The target is a Panacea domain-containing protein from Hyphomicrobiales, possibly just one domain of the full protein.

Target sequence: MTIRLDTAARFLCEQSGWSISNLQLQKLLYLAQVEHAARCNGAELVGDKFQAWDYGPVIPKLYGRLKMFGAGRVEDVFRDALTLKQESDSHESLATVWSDFGDVAPGELIEVTHWDRGGWAQRYEPGIRSIPIRQTDIIEEARNRSEYADEWRSVIAA

Its binding site is mostly helical, and the starting design, an 83-residue minibinder, meets it mainly with its first and third helices.

Starting design: SHLSLFALILAKKIEIAAKAAKELAEKAKKAGNEELAKKAEDLAKEFEEVLEKVKAGGPVAKLKREFEEKVDVYKSYVKEARQ

Computed backbone of the complex, before any changes:
């Protein structure tokens, strides 16, 4: 069962003390979707669809709602959001991603979401913003990340 | 007790690096370079300490940065061994 987009977005903003931007929020939500797919047998965290944009995955309707903040920090436009249940899989996925990536600079978040075997890279085409990243792409990304962890051996040997 | 996808990836990289540092220590000892052998052994222990923090659920991005700093140290020891 998915949770509402505004519930997920508000949770991450609250975890940040309302310090993160629209761009950071979109990347963290995408990483939470990947994490949730990995731990919950391919399940969606949110039902809203990501698209492959120049600076990584974006949910367009959330982007539009937060566009007024430009590059600045997001303010609480989620006052009707439902409370996220702390003992839920959705909470665990979001809380884990915040713990993993909450302090990551925006450029590094973009790089993580641009991984060449990830859903964004599979769909991205320069100059086209509307290409969806399907849940099946996100499931494949989770699998690919798990399976290719050993590739590091060749990097350290160099 | 369940590690995130990203924590599991980092843990695997640290395990590989710790093994590499132990191998460097063995090679240095075989070559008679006891000082480098000791430094490489200590670095392997440092990698293992970061690994335990990852396994305990510590913050992945912070631990990744800590790990990368130690990889830089490892690379300097490899360069030292070639001289």
């Amino acid at each position: 069962m998915t949770i509402r987009l505004d519930t997920a977005a508000r949770f991450l903003c609250e975890q940040s003390g309302w310090s993160i931007s629209n761009l950071q929020l979109q990347k963290l939500l995408y990483l939470a979707q990947v994490e949730h797919a990995a731990r919950c047998n391919g399940a969606e965290l949110v039902g809203d669809k990501f698209q492959a944009w120049d600076y990584g995955p974006v949910i367009p309707k959330l982007y539009g709602r937060l566009k007024m903040f430009g590059a600045g920090r997001v303010e609480d436009v989620f006052r009707d959001a439902l409370t996220l249940k702390q003992e839920s899989d959705s909470h665990e996925s979001l809380a884990t991603v915040w713990s993993d990536f909450g302090d990551v600079a925006p450029g590094e978040l973009i790089e993580v979401t641009h991984w060449d075997r990830g859903g964004w890279a599979q769909r991205y085409e320069p100059g086209i913003r509307s290409i969806p990243i399907r849940q099946t792409d996100i499931i494949e990304e989770a699998r690919n990340r798990s399976e290719y962890a050993d590739e590091w051996r060749s990097v350290i040997a160099a | 007790s369940h590690l995130s996808l990203f924590a599991l990836i980092l843990a695997k990289k640290i395990e590989i690096a710790a093994k590499a540092a132990k191998e460097l220590a063995e090679k240095a000892k075989k070559a008679g370079n006891e000082e480098l052998a000791k430094k490489a052994e200590d670095l392997a222990k440092e990698f293992e300490e970061v690994l335990e923090k990852v396994k305990a659920g510590g913050p992945v991005a912070k631990l990744k940065r800590e790990f990368e700093e130690k990889v830089d140290v490892y690379k300097s020891y490899v360069k030292e061994a070639r001289q």

The site runs from the target's Glu35, Ala38 and Asp100 to a helical stretch carrying Arg145, Trp152 and Ile156. Nothing here was measured: all structures and outcomes are computed predictions. Each candidate edits the binder and is compared with the parent, the best design so far, which it replaces only by ranking higher.

## Position 12

What does K12N do in the first helix? The candidate ranks about level with the parent, which stays. The binder's Lys12 packs against the target's Ala149 and Asp150, forming a salt bridge with the latter. Neutral asparagine keeps only Ala149, so the charge pair seems dispensable.

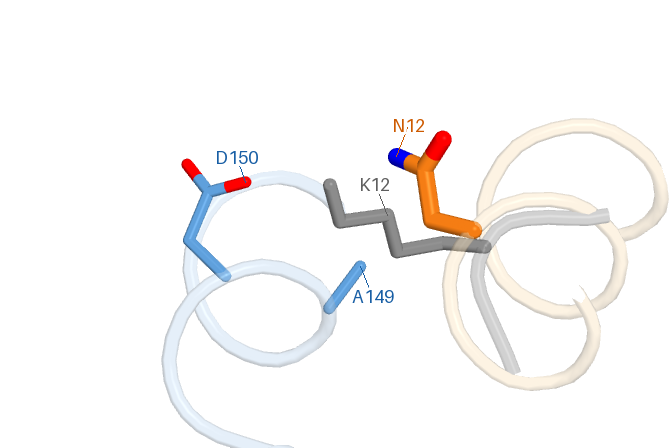
K12N beside the target's Ala149 and Asp150, with the old side chain gray, the new one orange and target residues blue. In every panel, a dashed line is a polar contact in that particular model; some don't hold up in repeat predictions, and the text doesn't count them.

## Positions 5 and 6

How does L5V+F6L fare? It ranks lower. In the parent, Leu5 rests on the target's Ala38, Ala142 and Arg145, and Phe6 on its Leu31, Phe101 and Arg145. Both replacements are smaller and may underfill this patch, but the candidate has no reliable pose to check.

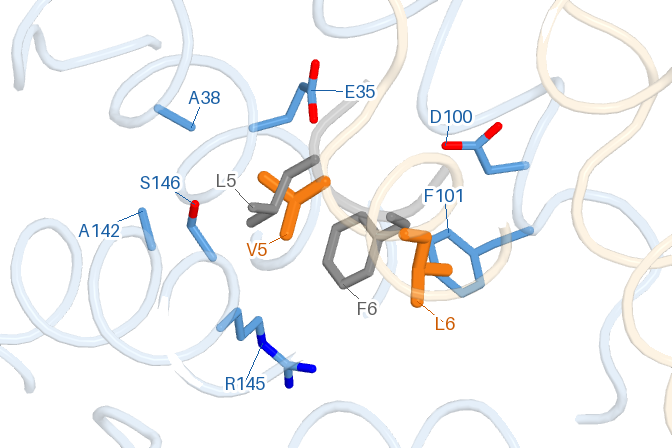
L5V+F6L laid onto the earlier pose, near the target's Ala38, Phe101 and Arg145.

## Position 4

What happens with S4A, in the loop before the first helix? The design ranks lower, and its placement becomes uncertain. The binder's Ser4 hydrogen bonds to the target's Asp100. Alanine lacks the hydroxyl, which suggests that this bond helps seat the binder.

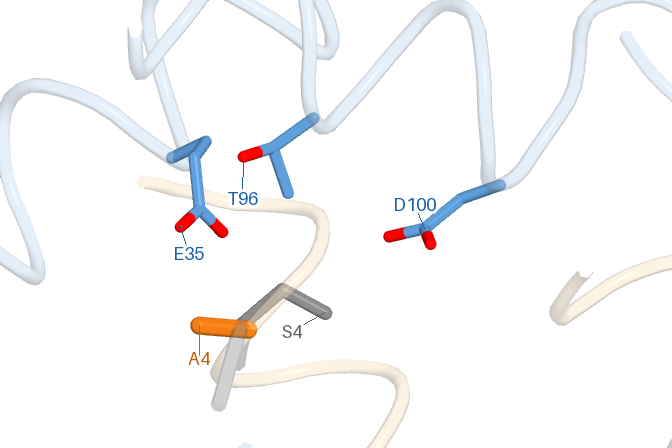
S4A overlaid on the earlier pose, with the target's Glu35, Thr96 and Asp100.

## Tryptophan at 5

How does L5W compare? It ranks below the parent, with no dependable pose. Tryptophan's double ring may be too bulky for the space Leu5 occupies between the target's Ala38, Ala142 and Arg145.

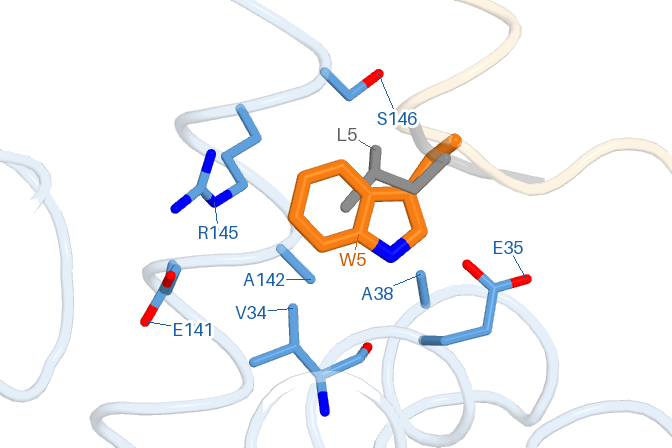
L5W set onto the earlier pose, among the target's Ala38, Ala142 and Arg145.

## Positions 5 and 13

What about L5P+K13Y? The pair ranks lower and finds no settled placement. The binder's Leu5 makes a backbone hydrogen bond to the target's Glu35, and proline has no amide hydrogen to donate. Tyrosine also replaces a lysine lying against the target's Trp152, so either edit could be responsible.

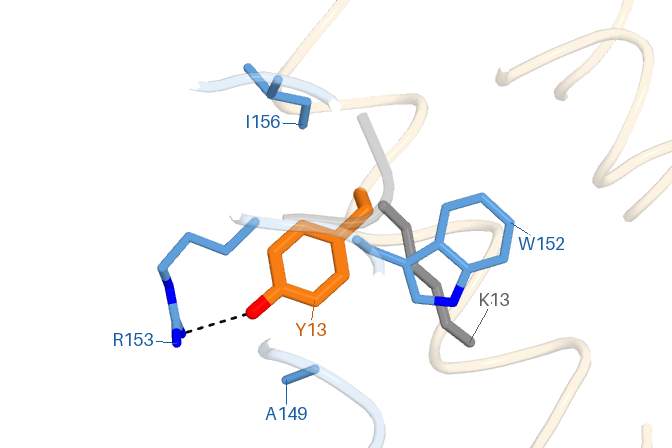
K13Y with the target's Ala149, Trp152, Arg153 and Ile156.

## Positions 17 and 61

Where does A17H+A61S land? It ranks lower, without a trustworthy pose. The binder's Ala17 only grazes the target's Ile156, while Ala61, in the third helix, hydrogen bonds backbone to backbone with the target's Asp100. Both side chains grow, so crowding is possible at either spot.

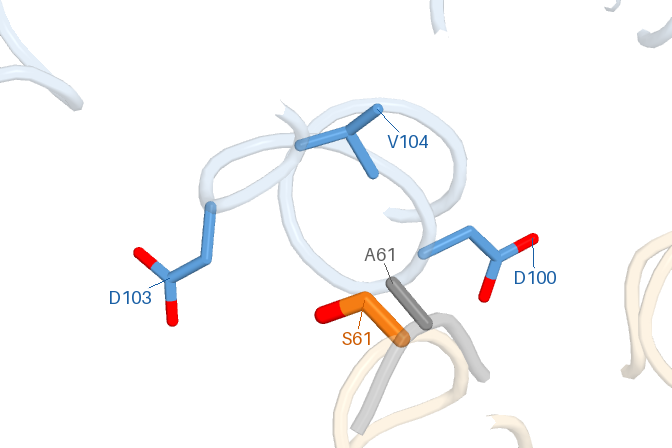
A61S laid onto the earlier pose, near the target's Asp100, Asp103 and Val104.

## Positions 4 and 12

What comes of S4A+K12R? Its rank is lower and its pose unclear. Arginine keeps the charge that Lys12 offers the target's Asp150, but alanine removes the hydroxyl that bonds to the target's Asp100. S4A ranks lower alone too, so this says little about arginine.

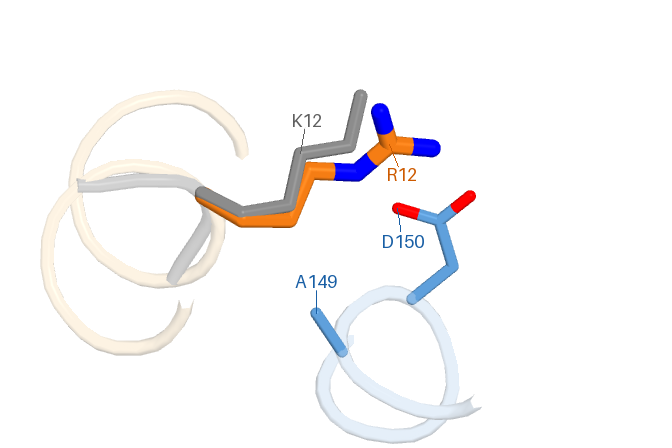
K12R overlaid on the earlier pose, beside the target's Ala149 and Asp150.

## Positions 2 and 16

How does H2D+I16K do? The candidate ranks lower and cannot be placed with confidence. The binder's His2, in a loop, just brushes the target's Arg39 and Glu92, whereas Ile16 packs on its Trp152 and Arg153. Lysine may bring unwelcome charge close to that arginine, though neither edit is tested alone.

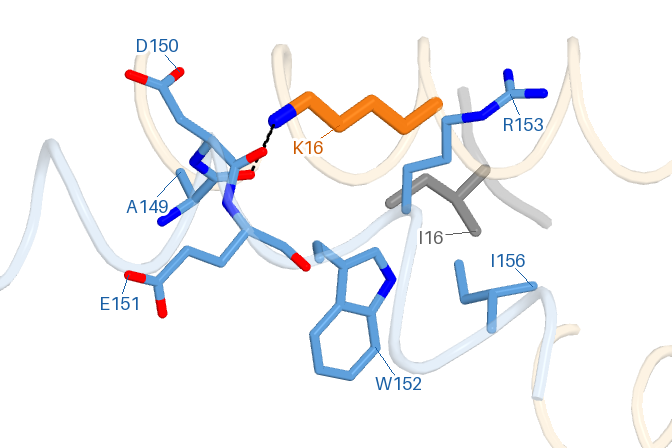
I16K with the target's Asp150, Trp152 and Arg153.

## Phenylalanine at 5

What does L5F bring? It ranks higher and becomes the parent. Like leucine, phenylalanine keeps the backbone bond to the target's Glu35 and packs on Ala38, Ala142 and Arg145, perhaps filling the space better with its flat ring.

Elsewhere, the binder's Phe6 reaches the target's Val34, Lys13 reaches its Ala149, and Glu23 forms a salt bridge with its Arg153. The binder's Ile9 loses touch with Arg145.

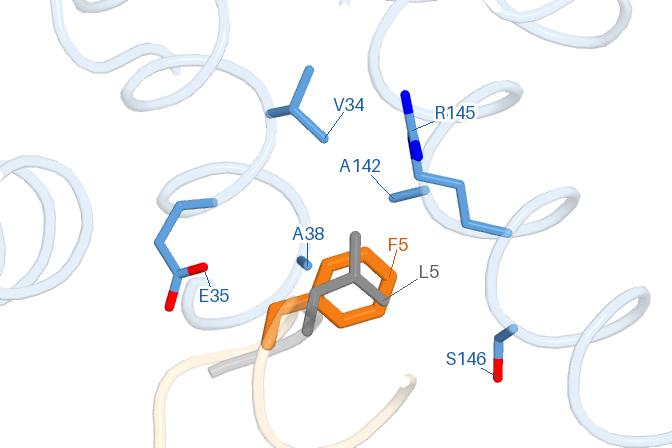
L5F among the target's Glu35, Ala38, Ala142 and Arg145.

## Isoleucine at 5

And F5I? This one ranks lower. Isoleucine holds on to the target's Glu35, Ala38 and Ala142 but misses Arg145, which the binder's Ile9 picks up. The salt bridge from the binder's Glu23 also goes. A shorter, branched side chain apparently covers the patch less well than the ring.

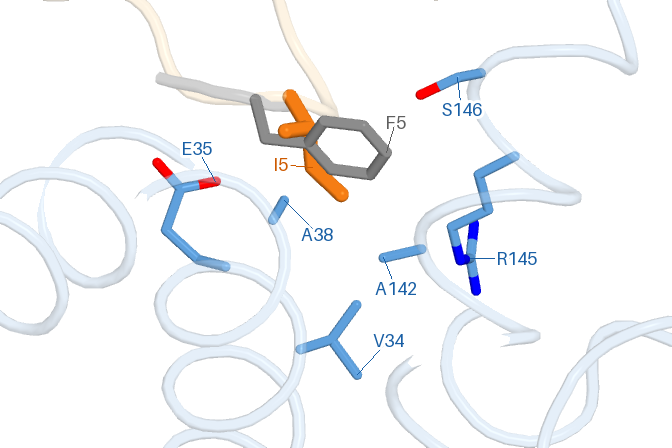
F5I among the target's Ala38, Ala142 and Arg145.

## Proline at 5

What is the effect of F5P? The design ranks far lower, with no reliable pose. Proline removes both the aromatic ring and the backbone hydrogen available to the target's Glu35, probably undoing packing and hydrogen bonding together.

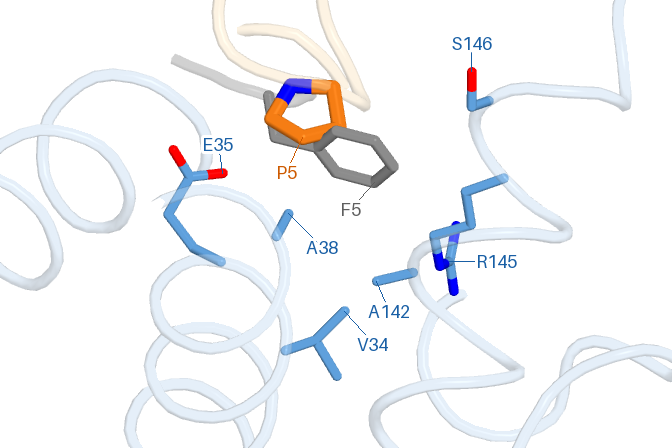
F5P near the target's Glu35, Ala38 and Arg145.

## Positions 9 and 20

How does I9L+A20L turn out? It ranks higher, and both edits carry forward. In the first helix, Leu9 adds the target's Arg145 to isoleucine's contacts with Ser146 and Ala149. Where Ala20 scarcely reaches the target's Arg153, Leu20 packs on it and on Ile156. The binder's Ala17 also settles against the target's Trp152. Broader nonpolar packing plausibly helps, but this candidate cannot divide the credit.

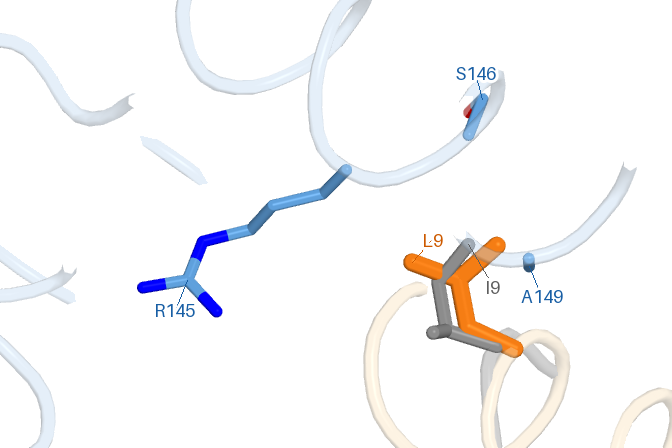
I9L against the target's Arg145, Ser146 and Ala149.

## Methionine at 13

What follows from K13M? The candidate ranks higher and takes over as parent. Methionine keeps lysine's packing on the target's Tyr148, Ala149 and Trp152 and gains a backbone hydrogen bond to Trp152, while the binder's Ala17 eases off that ring. A flexible, uncharged chain likely suits these aromatic neighbors better.

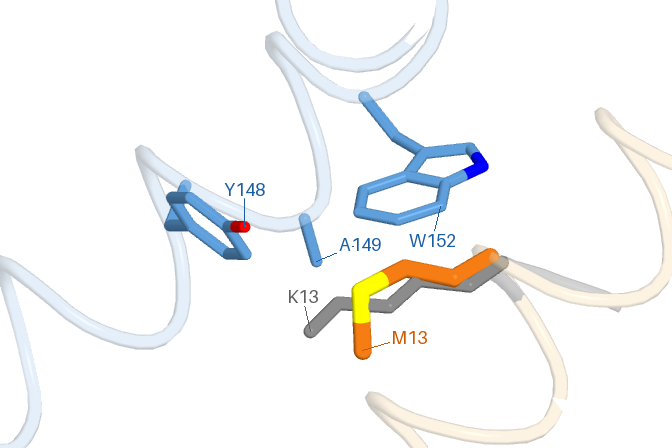
K13M with the target's Tyr148, Ala149 and Trp152.

## Positions 17 and 74

Where does A17K+Y74R leave the design? It ranks far lower, and the pose is no longer dependable. The binder's Ala17 sits at the edge of the target's Trp152, and Tyr74, in the third helix, packs on its Ile156. Long, charged side chains may suit this nonpolar surface poorly, though their separate effects are unknown.

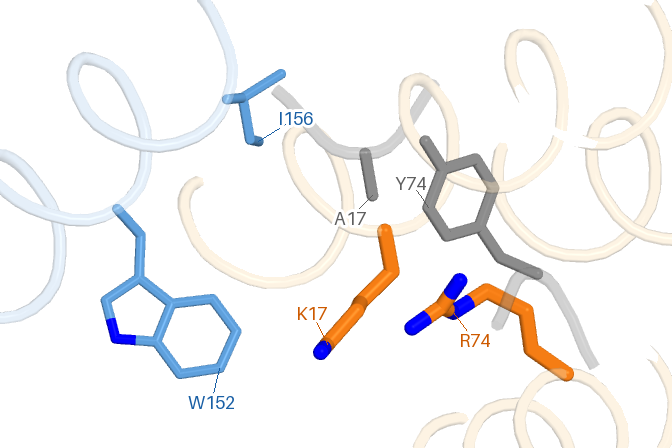
A17K+Y74R near the target's Trp152 and Ile156.

## Serine at 17, glycine at 61

What does A17S+A61G change? The pair ranks higher and joins the parent. Ser17 hydrogen bonds to the target's Trp152, which alanine hardly touched. Gly61 keeps the backbone bond to the target's Asp100 but gives up packing on Phe101 and Val104, while the binder's Val60 gains Phe101. The new bond, the extra room or both could explain the result.

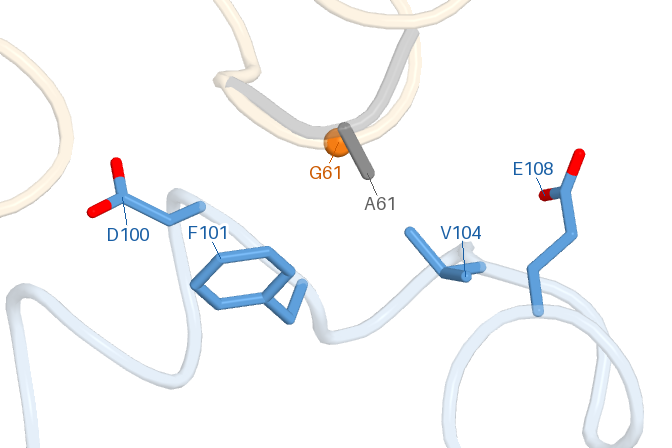
A61G with the target's Asp100, Phe101, Val104 and Glu108.

## Positions 4 and 20

How does S4R+L20W perform? It ranks far lower. Arg4 trades serine's hydrogen bond to the target's Asp100 for a salt bridge and also packs on Thr96. Trp20 keeps the target's Arg153 but loses Ile156.

The binder also loses Phe5's backbone bond to Glu35, Phe6's contact with Leu31 and Glu23's salt bridge to Arg153. One or both bulky replacements may be nudging the helix out of place.

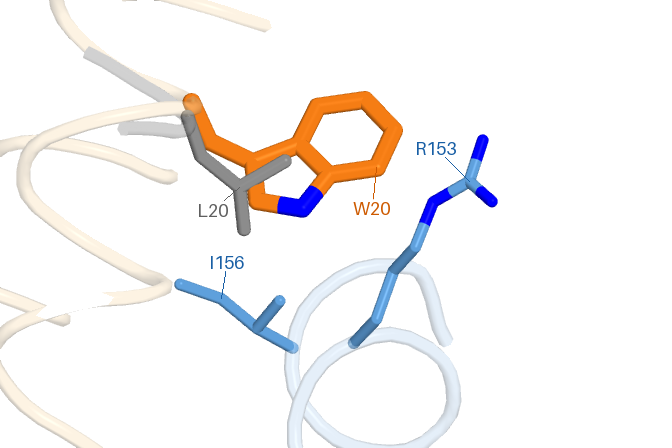
L20W beside the target's Arg153 and Ile156.

## Isoleucine at 9

What about L9I? The ranking is essentially unchanged, and the parent keeps Leu9. Isoleucine packs on the target's Arg145 and Ser146 but drops Ala149. Either side chain seems to serve, hinting that A20L mattered more in the earlier pair.

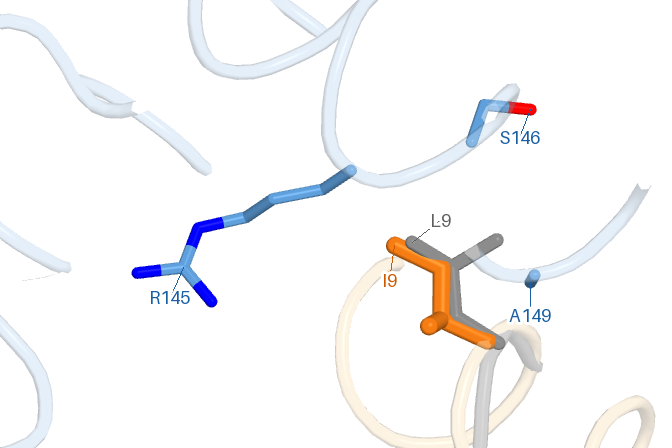
L9I against the target's Arg145, Ser146 and Ala149.

## Position 71

What does V71F do in the third helix? It ranks lower. Phenylalanine touches the target's Trp152 and Ile156 just as valine does, but the binder's Tyr74 and Lys75 both lose Ile156. The larger ring may hold its neighbors away from the target.

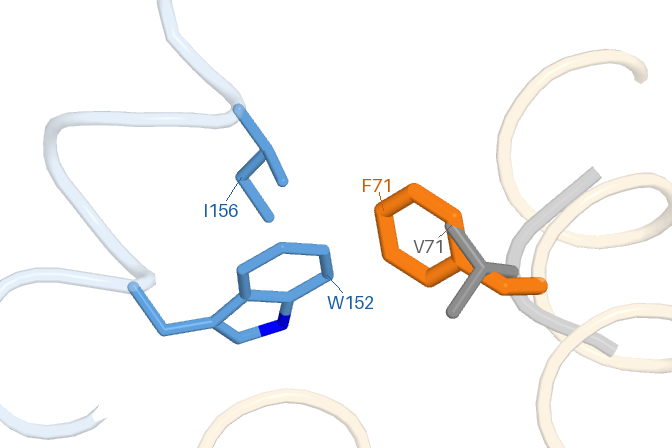
V71F with the target's Trp152 and Ile156.

## What this target wants

The best design carries L5F+I9L+K13M+A17S+A20L+A61G. It ranks far higher than the start, and its interface is predicted with confidence.

Final design: SHLSFFALLLAKMIEISAKLAKELAEKAKKAGNEELAKKAEDLAKEFEEVLEKVKAGGPVGKLKREFEEKVDVYKSYVKEARQ

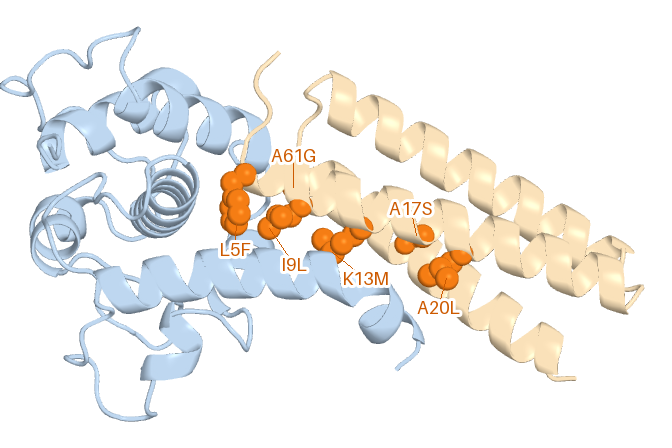
The final complex, with the target pale blue, the binder pale orange and side chains that differ from the start as orange spheres.

Near the binder's N terminus, the predictions favor serine at 4 for the target's Asp100, and phenylalanine at 5 to cover its Ala38, Ala142 and Arg145 while bonding through the backbone to Glu35. The binder's Phe6 extends that packing.

Along the first helix, they favor leucine or isoleucine at 9, methionine at 13, and nonpolar Ile16 and Leu20 over the target's Trp152, Arg153 and Ile156. Position 12 tolerates losing its charge. Small residues at 17 and 61 are favored as a pair, with serine bonding to the target's Trp152 and glycine to its Asp100. In the third helix, Val71 leaves room for Tyr74 and Lys75 to reach the target's Ile156.

The predictions argue against alanine at 4, proline, tryptophan or isoleucine at 5, and phenylalanine at 71. Added charge at 16, 17 or 74, arginine at 4 and tryptophan at 20 also look risky, although each appears only alongside another edit.